# Reshaping a Two-Strand Minibinder Against a Bacterial Acetyltransferase

The target is a bacterial acetyltransferase.

Target sequence: MISTHNNAKLIIGSNCGFSGTVIGCFSEIIIESNVKCGANTLITDGDWHFNDVRSSPPRPIYIEENVWIGVNVIVLKGVRIGRNSVIGAGSVVTKNIPSNVIAAGNPCRVIKKITHFDNA

Starting binder: SVVYRVEIEVKGSEPSSAIRVMFPPLSDSDRKVELVLRVGGKETVKVVPARDPSFVLADLKGKATLEMRDA

Co-folded model of the target and the binder:
Amino acid sequence: MISTHNNAKLIIGSNCGFSGTVIGCFSEIIIESNVKCGANTLITDGDWHFNDVRSSPPRPIYIEENVWIGVNVIVLKGVRIGRNSVIGAGSVVTKNIPSNVIAAGNPCRVIKKITHFDNA
Amino acid sequence: SVVYRVEIEVKGSEPSSAIRVMFPPLSDSDRKVELVLRVGGKETVKVVPARDPSFVLADLKGKATLEMRDA
């Protein structure tokens, strides 16, 4: 047997805050600036059991700037969370979340748009 | 031999922050593997069970590599 040499990449931008977030990075996870993650949140870009025929390849995760992720959230492979969005506690994020929204649930879905987040 | 490697760059996190990086399990056995964190030429080595390999990163800033070696 020769083991597969998996070269993954994890990039975390400035001013991020994590409260014991668990990261499974098997291809690429990019977390941009000013992202906050609550306790017990899992971010994984792949399935844990690579030898199981039911698993599929890792797909990158992108968490854009100024995203707020609550406690006990699961972010799954291939997800992009758009900038300024808020993910409610206990959510399971299986699909992309647009920018400037509040989203929650299992599966996570958009609840409402955020329309006033600047001094403009 | 190195069987898994993640390149990590952390540009800034709160000092109390901690991230647990999980690795693919190599086997269901109780044998051990080495996890090696390299930061600026310094190595930190942990020996962990192959079935549930993980490494806690606290207060990391800058570039690092984290490898799993099947010794």

Every structure and every change in binding described here comes from a computer model; nothing has been measured in a lab.

## Step 1: Val6, Glu9 and Gly12

Valine 6 to glycine and glutamate 9 to tyrosine fall in the binder's first strand, and glycine 12 to serine in the loop after it. What do the three mutations do together?

Result: The modelled interface deteriorates sharply, so the starting design remains the current lead. Binder Val6 rests against target Ala8, Lys9 and Cys25; Gly6 only grazes Asn6 and Ala8. Tyr9 keeps the backbone hydrogen bonds to target Leu10 and Ile12, and Ser12 even gains hydrogen bonds to Asn15. Glycine has no side chain to fill the space valine leaves, which may be part of the loss, though the three mutations are not separated.

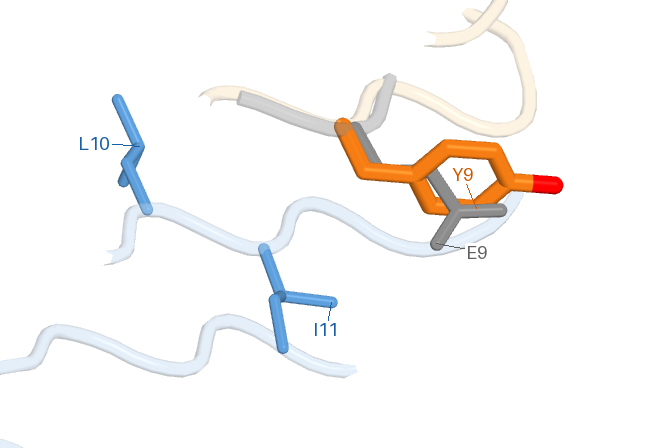
Glutamate 9 to tyrosine beside target Leu10 and Ile11, with the old side chain in gray, the new one in orange and the target's residues in blue. Dashes in these pictures mark polar contacts in a single prediction; some don't hold up in repeat predictions, and the text doesn't count them.

## Step 2: Arg5

Arginine 5 to tyrosine replaces a charged side chain with an aromatic one, early in strand 1. Does the target notice?

Result: Hardly; computed binding stays about level, and the current lead is kept. Arg5 pairs with target Asn6 and Ala8 through backbone hydrogen bonds, and Tyr5 forms the same ones. The backbone probably does most of the work here, leaving the side chain some freedom.

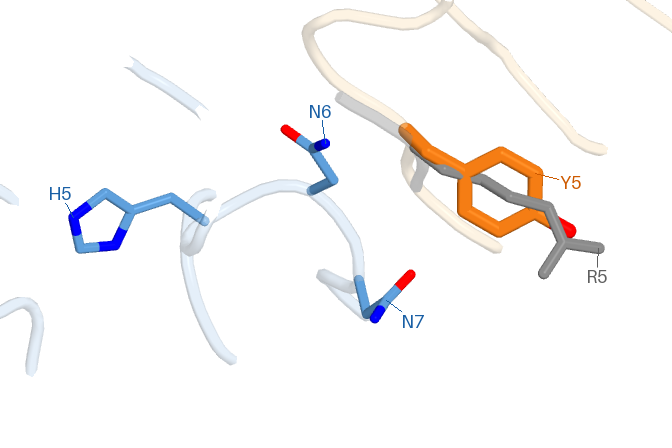
Arginine 5 to tyrosine, near target His5, Asn6 and Asn7.

## Step 3: Val48

Valine 48 to alanine trims a side chain in the binder's fourth strand. Can a change there reach the interface?

Result: The predicted strength is essentially unchanged, and the lead stands. Neither Val48 nor Ala48 has a steady contact with the target. Two contacts made by other binder residues do disappear, Val2 on target His5 and Tyr4 on target Asn6, but the prediction seems to tolerate their loss.

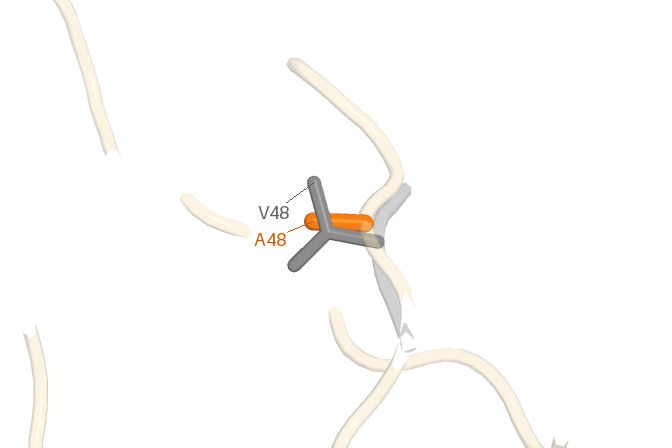
Valine 48 to alanine, with no target residue close enough to be drawn.

## Step 4: Val6

Valine 6 to phenylalanine puts a large aromatic ring in the middle of strand 1. Is bigger better at this position?

Result: No. The mutant is expected to be a much weaker binder, and the lead does not change. Val6 sits against target Ala8, Lys9 and Cys25; Phe6 keeps Ala8 and Cys25 but loses Lys9. The ring is probably too bulky for a spot that suits valine.

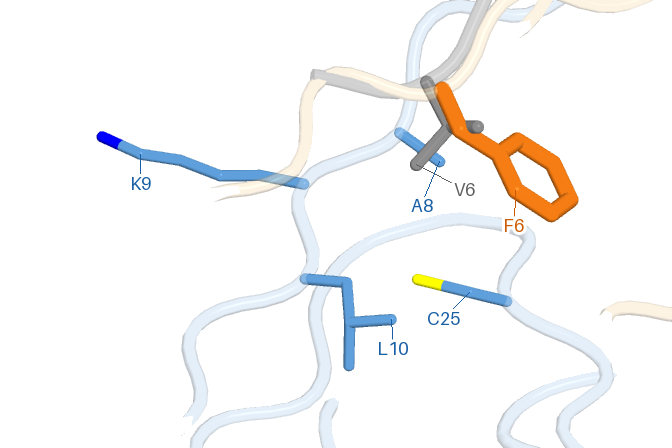
Valine 6 to phenylalanine, with target Ala8, Lys9, Leu10 and Cys25.

## Step 5: Met22

Methionine 22 to threonine swaps a long, greasy side chain for a short, more polar one at the end of strand 2. What does that cost?

Result: Next to nothing: computed binding holds steady, and the lead is retained. Met22 touches target Val22 and Trp48 and shares backbone hydrogen bonding with Ile23. Thr22 does all of this too, so the position apparently does not depend on methionine's greasy length.

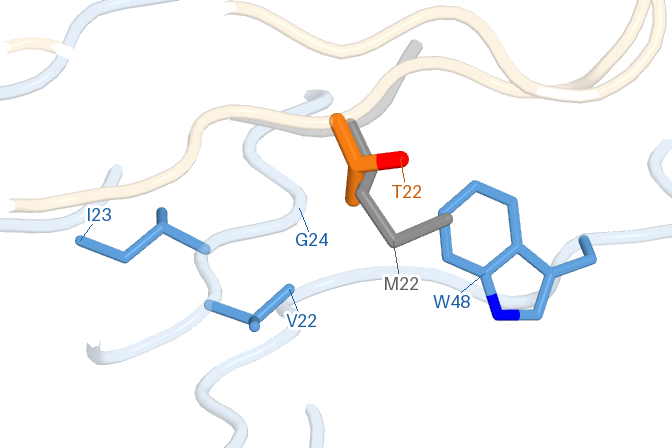
Methionine 22 to threonine, with target Val22, Ile23, Gly24 and Trp48.

## Step 6: Glu7

Glutamate 7 to isoleucine exchanges a negative charge for a greasy side chain in strand 1. Does the charge matter?

Result: Apparently not, since the modelled interface is about as good as before; the lead stays. Both residues use their backbone to hydrogen-bond with target Ala8 and Leu10. Neighboring Val6 loses its contact with target Lys9, with no clear penalty, so that contact alone is unlikely to explain why Val6 matters.

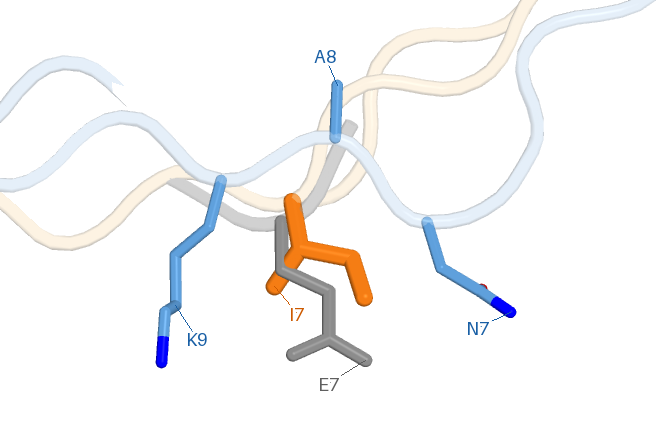
Glutamate 7 to isoleucine, near target Asn7, Ala8 and Lys9.

## Step 7: Arg5, Gly12 and Ile19

Three glutamines arrive at once: arginine 5 to glutamine in strand 1, glycine 12 to glutamine in the loop, and isoleucine 19 to glutamine in strand 2. How does the target receive them?

Result: Poorly, with a large predicted loss, so the lead is unchanged. Gln5 keeps the backbone pairing with target Asn6 and Ala8, and the backbone of Gln12 gains a hydrogen bond to Ser14. Ile19 lies against target Phe18 and Ile23; Gln19 keeps Phe18 and hydrogen-bonds to the backbone of Cys16, but gives up Ile23. Nearby, Ala18 loses its pairing with Gly20, and Arg20 its contact with Val22. A polar side chain may suit greasy Ile23 badly, but the mutations were not tested apart.

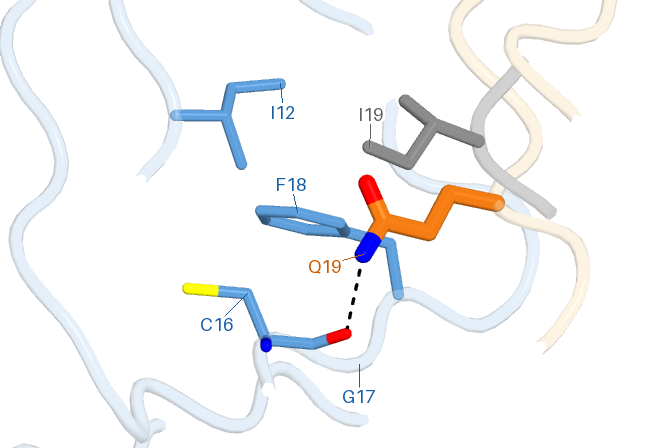
Isoleucine 19 to glutamine, with the old binder laid onto the new pose, and target Ile12, Cys16, Gly17 and Phe18.

## Step 8: Ser13, Ile19 and Phe23

Serine 13 to glycine and phenylalanine 23 to tryptophan alter loops, while isoleucine 19 to threonine shortens a side chain in strand 2. Where does the trio land?

Result: Close to where it began; predicted binding barely moves, and the lead remains. Thr19 still meets target Ile23 but drops Phe18. Gly13 brushes Asn15, and Trp23 touches Phe26 and Trp48 as lightly as Phe23 did. Pro24 gains Trp48, while Val6 loses Lys9. The model seems to accept a smaller side chain at position 19, at least in this company.

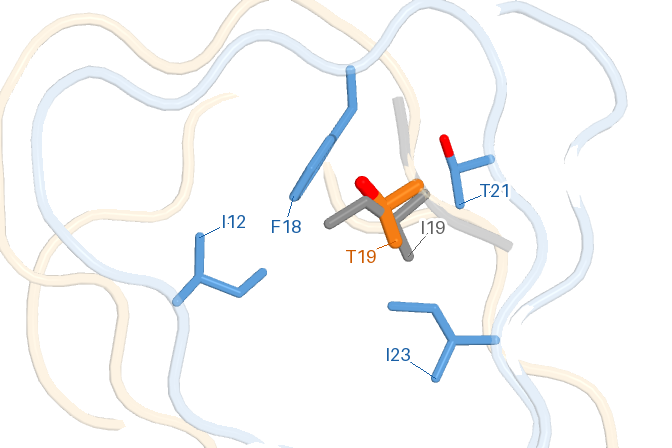
Isoleucine 19 to threonine, with target Ile12, Phe18, Thr21 and Ile23.

## Step 9: Glu9, Ile19 and Arg20

Glutamate 9 to arginine reverses a charge in strand 1, while isoleucine 19 to alanine and arginine 20 to lysine change strand 2. What is the combined effect?

Result: No real change in computed binding, and no new lead. Arg9 retains Glu9's backbone hydrogen bonds to target Leu10 and Ile12. Ala19 keeps Phe18 but loses Ile23. Lys20 preserves the backbone pairing with Thr21 and Ile23, though not the contact with Val22. Lysine keeps arginine's positive charge, which may help make that swap mild.

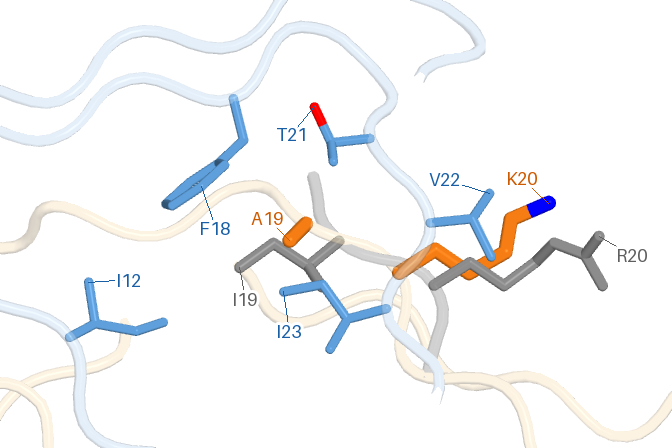
Arginine 20 to lysine and isoleucine 19 to alanine, with target Ile12, Phe18, Thr21, Val22 and Ile23.

## Step 10: Ile8

Isoleucine 8 to proline places a rigid residue in the middle of strand 1. Can the strand absorb it?

Result: The prediction says no: the interface deteriorates severely, and the lead is kept. Ile8 sits on target Leu10, whereas Pro8 has no steady contact, and the whole binder is placed differently. Proline fits poorly within paired strands, a likely reason for the upset.

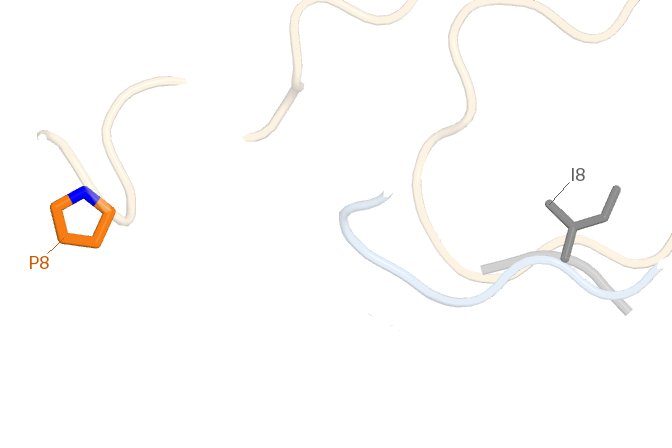
Isoleucine 8 to proline, with the old binder laid onto the new pose and no target residue close enough to be drawn.

## Step 11: Lys11, Met22 and Pro24

Lysine 11 to tyrosine follows strand 1, methionine 22 to phenylalanine ends strand 2, and proline 24 to methionine lies in the loop beyond. Do larger side chains help?

Result: Not as a set; this is expected to be a weaker binder, by a clear margin, and the lead holds. Yet the local contacts survive: Tyr11 keeps target Ile12 and Gly13 and adds Ser14, Phe22 keeps Val22, Trp48 and Ile23 and adds backbone pairing with Cys25, and Met24 still covers Phe26 and Phe50. The losses are at the start of strand 1, where Val2 leaves His5, and Tyr4 and Arg5 trade Asn6 for Asn7. Added bulk may have nudged that end out of place, but no single mutation can be blamed.

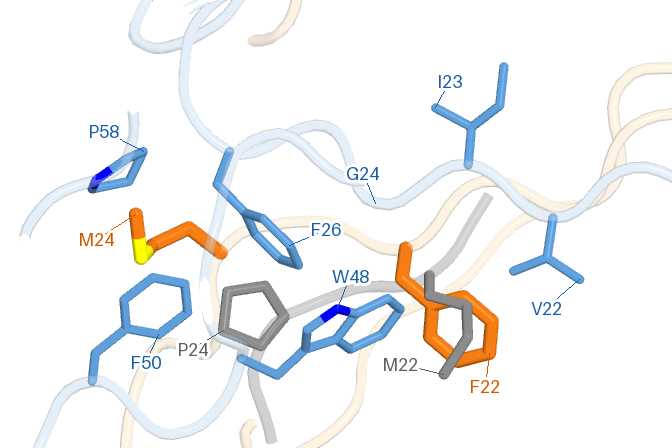
Methionine 22 to phenylalanine and proline 24 to methionine, with target Val22, Ile23, Gly24, Phe26, Trp48, Phe50 and Pro58.

## Step 12: Glu7, Ile8 and Glu9

Glutamate 7 to leucine, isoleucine 8 to aspartate and glutamate 9 to aspartate rewrite three consecutive residues of strand 1. Does the strand stay put?

Result: It does not. Computed binding falls steeply, the binder is placed differently, and the lead is unchanged. The old backbone hydrogen bonds from positions 7 and 9 to target Ala8, Leu10 and Ile12 vanish, as does Ile8's contact with Leu10; none of the new residues holds a steady contact. A charged aspartate is a poor match for greasy Leu10, which may contribute.

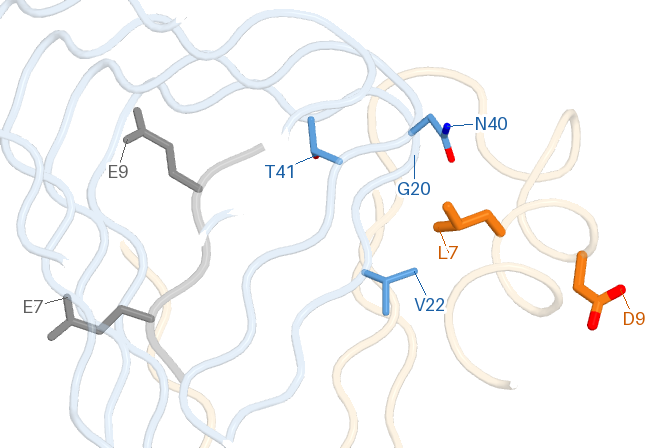
Glutamate 7 to leucine and glutamate 9 to aspartate, with the old binder laid onto the new pose, and target Gly20, Val22, Asn40 and Thr41.

## Step 13: Met22

Methionine 22 to glutamine keeps a long side chain at the end of strand 2 but makes it polar. How does it compare with methionine?

Result: The modelled interface improves clearly, and this design becomes the current lead. Gln22 keeps every contact of Met22: target Val22, Trp48 and the backbone pairing with Ile23. Elsewhere, Val3 gains backbone pairing with Asn6 and Pro24 reaches Trp48, while Val6 loses Lys9. Length and polarity together may suit this spot, since the shorter threonine brought no gain, but the direct contacts do not show why.

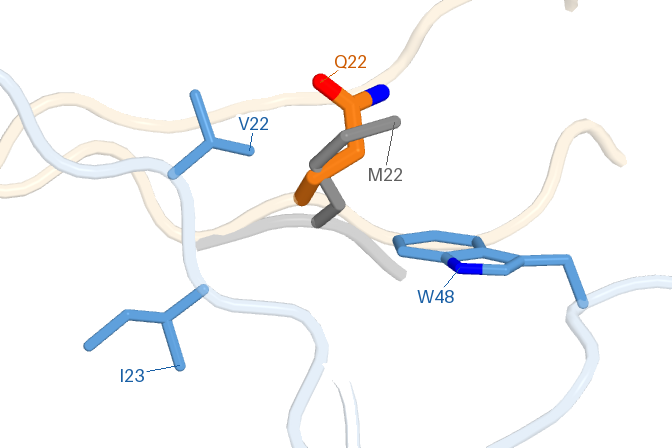
Methionine 22 to glutamine, with target Val22, Ile23 and Trp48.

## Step 14: Tyr4, Glu9 and Lys11

On the Gln22 design, tyrosine 4 to threonine and glutamate 9 to tyrosine alter strand 1, and lysine 11 to tyrosine the loop after it. What follows?

Result: A large predicted loss, leaving the Gln22 design in the lead. Tyr4 covers target Asn6 and Phe26; Thr4 keeps Asn6, hydrogen-bonding to its backbone, but abandons Phe26. Tyr9 adds contacts with Lys9 and Ile11 without losing its backbone bonds, and Tyr11 repeats Lys11's contacts with Ile12 and Gly13. Losing an aromatic partner for Phe26 may hurt, though the three changes remain entangled.

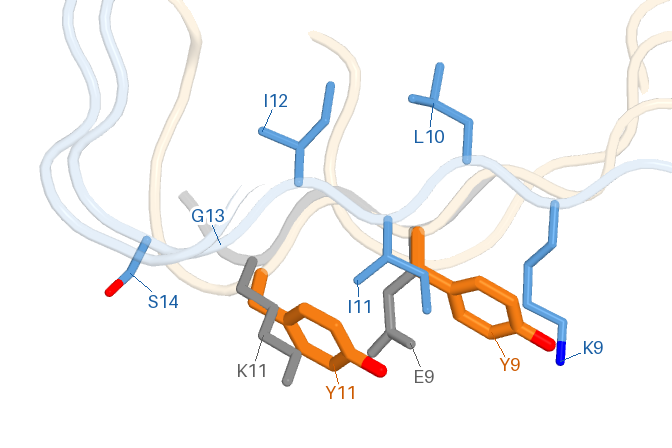
Lysine 11 to tyrosine and glutamate 9 to tyrosine, with target Lys9, Leu10, Ile11, Ile12, Gly13 and Ser14.

## Step 15: Glu9, Lys11 and Gln22

Glutamate 9 to glycine, lysine 11 to leucine and glutamine 22 to tyrosine touch strand 1, its following loop and strand 2. Is the lead matched?

Result: Far from it; this is expected to be a much weaker binder, and the lead stays. Gly9 and Leu11 reproduce the old contacts with target Leu10, Ile12 and Gly13. Tyr22 keeps Trp48 and the Ile23 pairing but loses Val22. Elsewhere, Val3 loses Asn6, Arg5 loses His5 and Pro24 loses Trp48, against gains by Tyr4 at Cys25 and Ser17 at Phe18. Tyrosine's bulky ring may fit position 22 less well than glutamine, but that is not isolated.

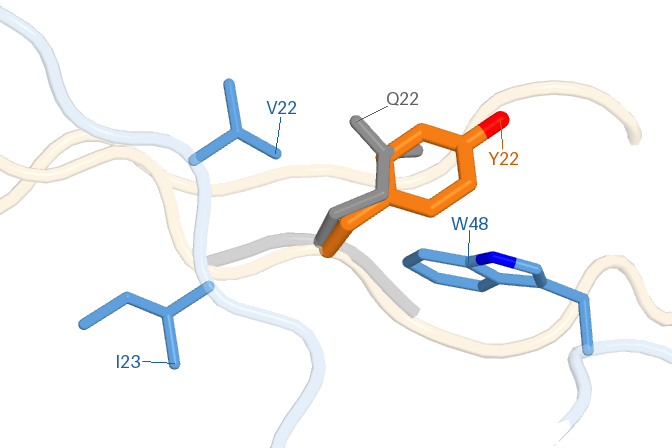
Glutamine 22 to tyrosine, with target Val22, Ile23 and Trp48.

## Step 16: Ile19, Arg20 and Gln22

Isoleucine 19 to valine, arginine 20 to leucine and glutamine 22 to tryptophan all fall in strand 2. Does a greasier strand bind better?

Result: Computed binding goes down by a wide margin, and the lead survives. Oddly, all three positions keep their contacts: Val19 with target Phe18 and Ile23, Leu20 with Thr21, Ile23 and Val22, and Trp22 with Val22, Trp48 and Ile23. What disappears is at the start of strand 1, where Val2 and Arg5 lose His5 and Val3 loses Asn6. The contacts do not fully explain so large a drop; tryptophan's size is one possible cause.

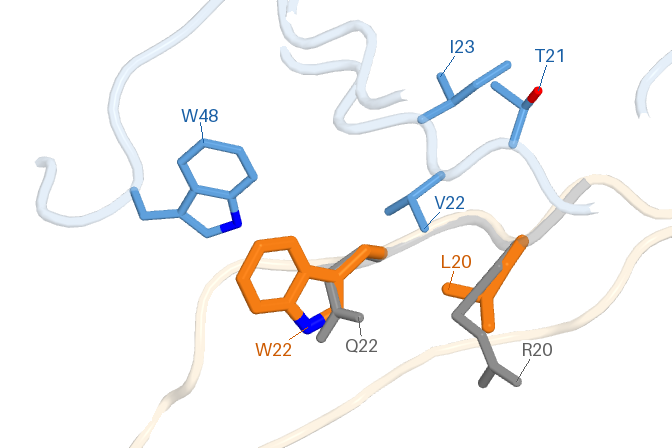
Glutamine 22 to tryptophan and arginine 20 to leucine, with target Thr21, Val22, Ile23 and Trp48.

## Step 17: Val3

Valine 3 to leucine slightly enlarges a greasy side chain near the start of strand 1. Does it register?

Result: Barely; the predicted interface is about as strong as before, and the lead is kept. Val3's backbone pairing with target Asn6 gives way to light touches on Thr4 and Asn6, and Val2 and Arg5 lose His5. Leucine and valine are chemically alike, which fits the muted response.

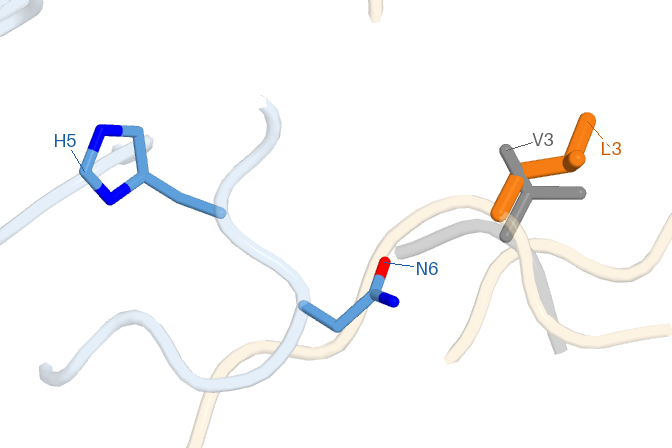
Valine 3 to leucine, with target His5 and Asn6.

## Step 18: Ala18

Alanine 18 to valine adds a little greasy bulk at the start of strand 2. Is there room for it?

Result: There seems to be, as computed binding is neither better nor worse to any real degree; the lead remains. Ala18 pairs through its backbone with target Phe18 and Gly20, and Val18 does the same while adding Thr21. The extra pairing brings no clear predicted benefit.

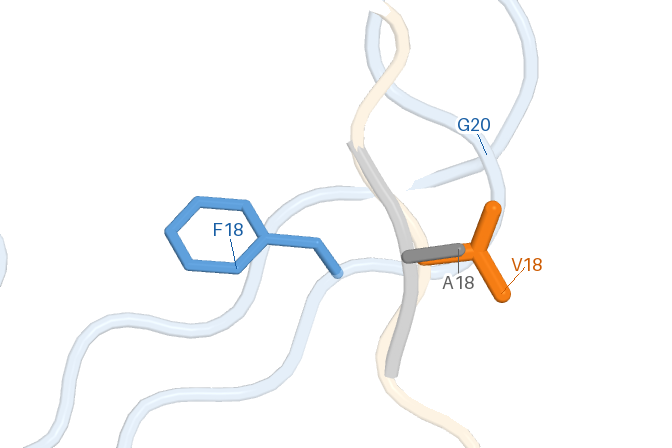
Alanine 18 to valine, with target Phe18 and Gly20.

## Step 19: Val3, Ala18 and Leu60

Valine 3 to leucine and alanine 18 to valine are now combined with leucine 60 to phenylalanine, in a loop. What does the combination do?

Result: The modelled interface improves clearly, and this design takes over as the current lead. Val18 again pairs with target Phe18, Gly20 and Thr21, and now also rests on Gly20. Leu3 only brushes Thr4 and His5, while Val2, Tyr4 and Arg5 each lose a contact with His5 or Asn6. Phe60, like Leu60, has no steady contact. The first two mutations did little alone, so the gain may come from Phe60 or from the combination; the contacts do not settle it.

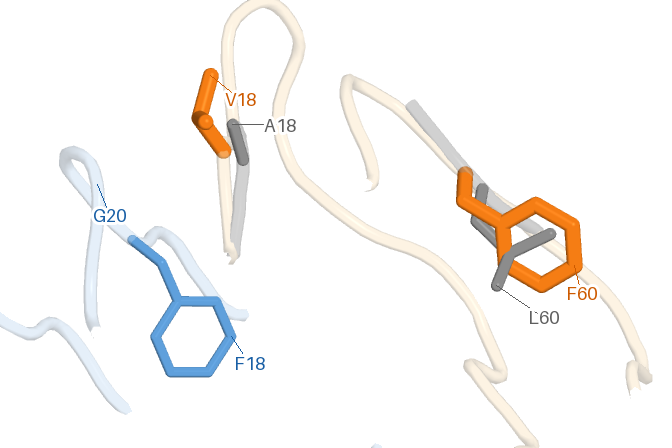
Alanine 18 to valine and leucine 60 to phenylalanine, with target Phe18 and Gly20.

## The resulting design

The last lead is the overall best. It carries Leu3, Val18, Gln22 and Phe60, and is predicted to bind far better than the starting design.

Final binder: SVLYRVEIEVKGSEPSSVIRVQFPPLSDSDRKVELVLRVGGKETVKVVPARDPSFVLADFKGKATLEMRDA

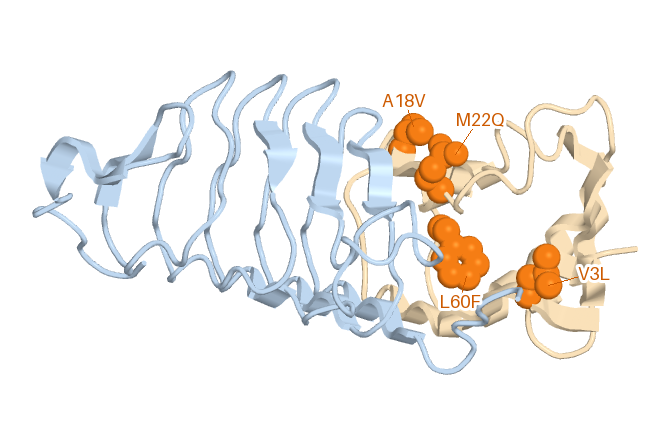
The whole final complex, with the target in pale blue, the binder in pale orange, and the side chains that differ from the start as orange spheres.

## What this target wants from a binder

The predictions favor a binder that lines up two strands with the target's own. Strand 1 pairs with target residues from His5 to Ile12, largely through the backbone of positions 5, 7 and 9. Side chains at 5 and 7 can vary when changed alone. Position 9 accepts arginine in one combination, while its tyrosine, glycine and aspartate versions appear only in sets that fail.

Between them, position 6 favors a mid-sized greasy residue: valine does better than phenylalanine, and probably better than glycine. Position 8 favors isoleucine against target Leu10; proline is to be avoided, and aspartate looks risky. An aromatic residue at position 4, facing target Phe26 and Phe50, looks worth keeping, though its loss was tested only alongside other changes.

In strand 2, position 22 favors glutamine, long and polar, beside target Val22 and Trp48. Threonine is tolerated in place of methionine, and the large aromatics occur only in weakened combinations. Position 19 meets Phe18 and Ile23 and seems to accept small residues, with glutamine more doubtful. Position 18 takes valine comfortably, and a positive charge at 20 is a sensible default.

The broader lesson is to protect the strand pairing first, avoid forcing bulk into it, and remember that keeping the contacts does not guarantee a better prediction.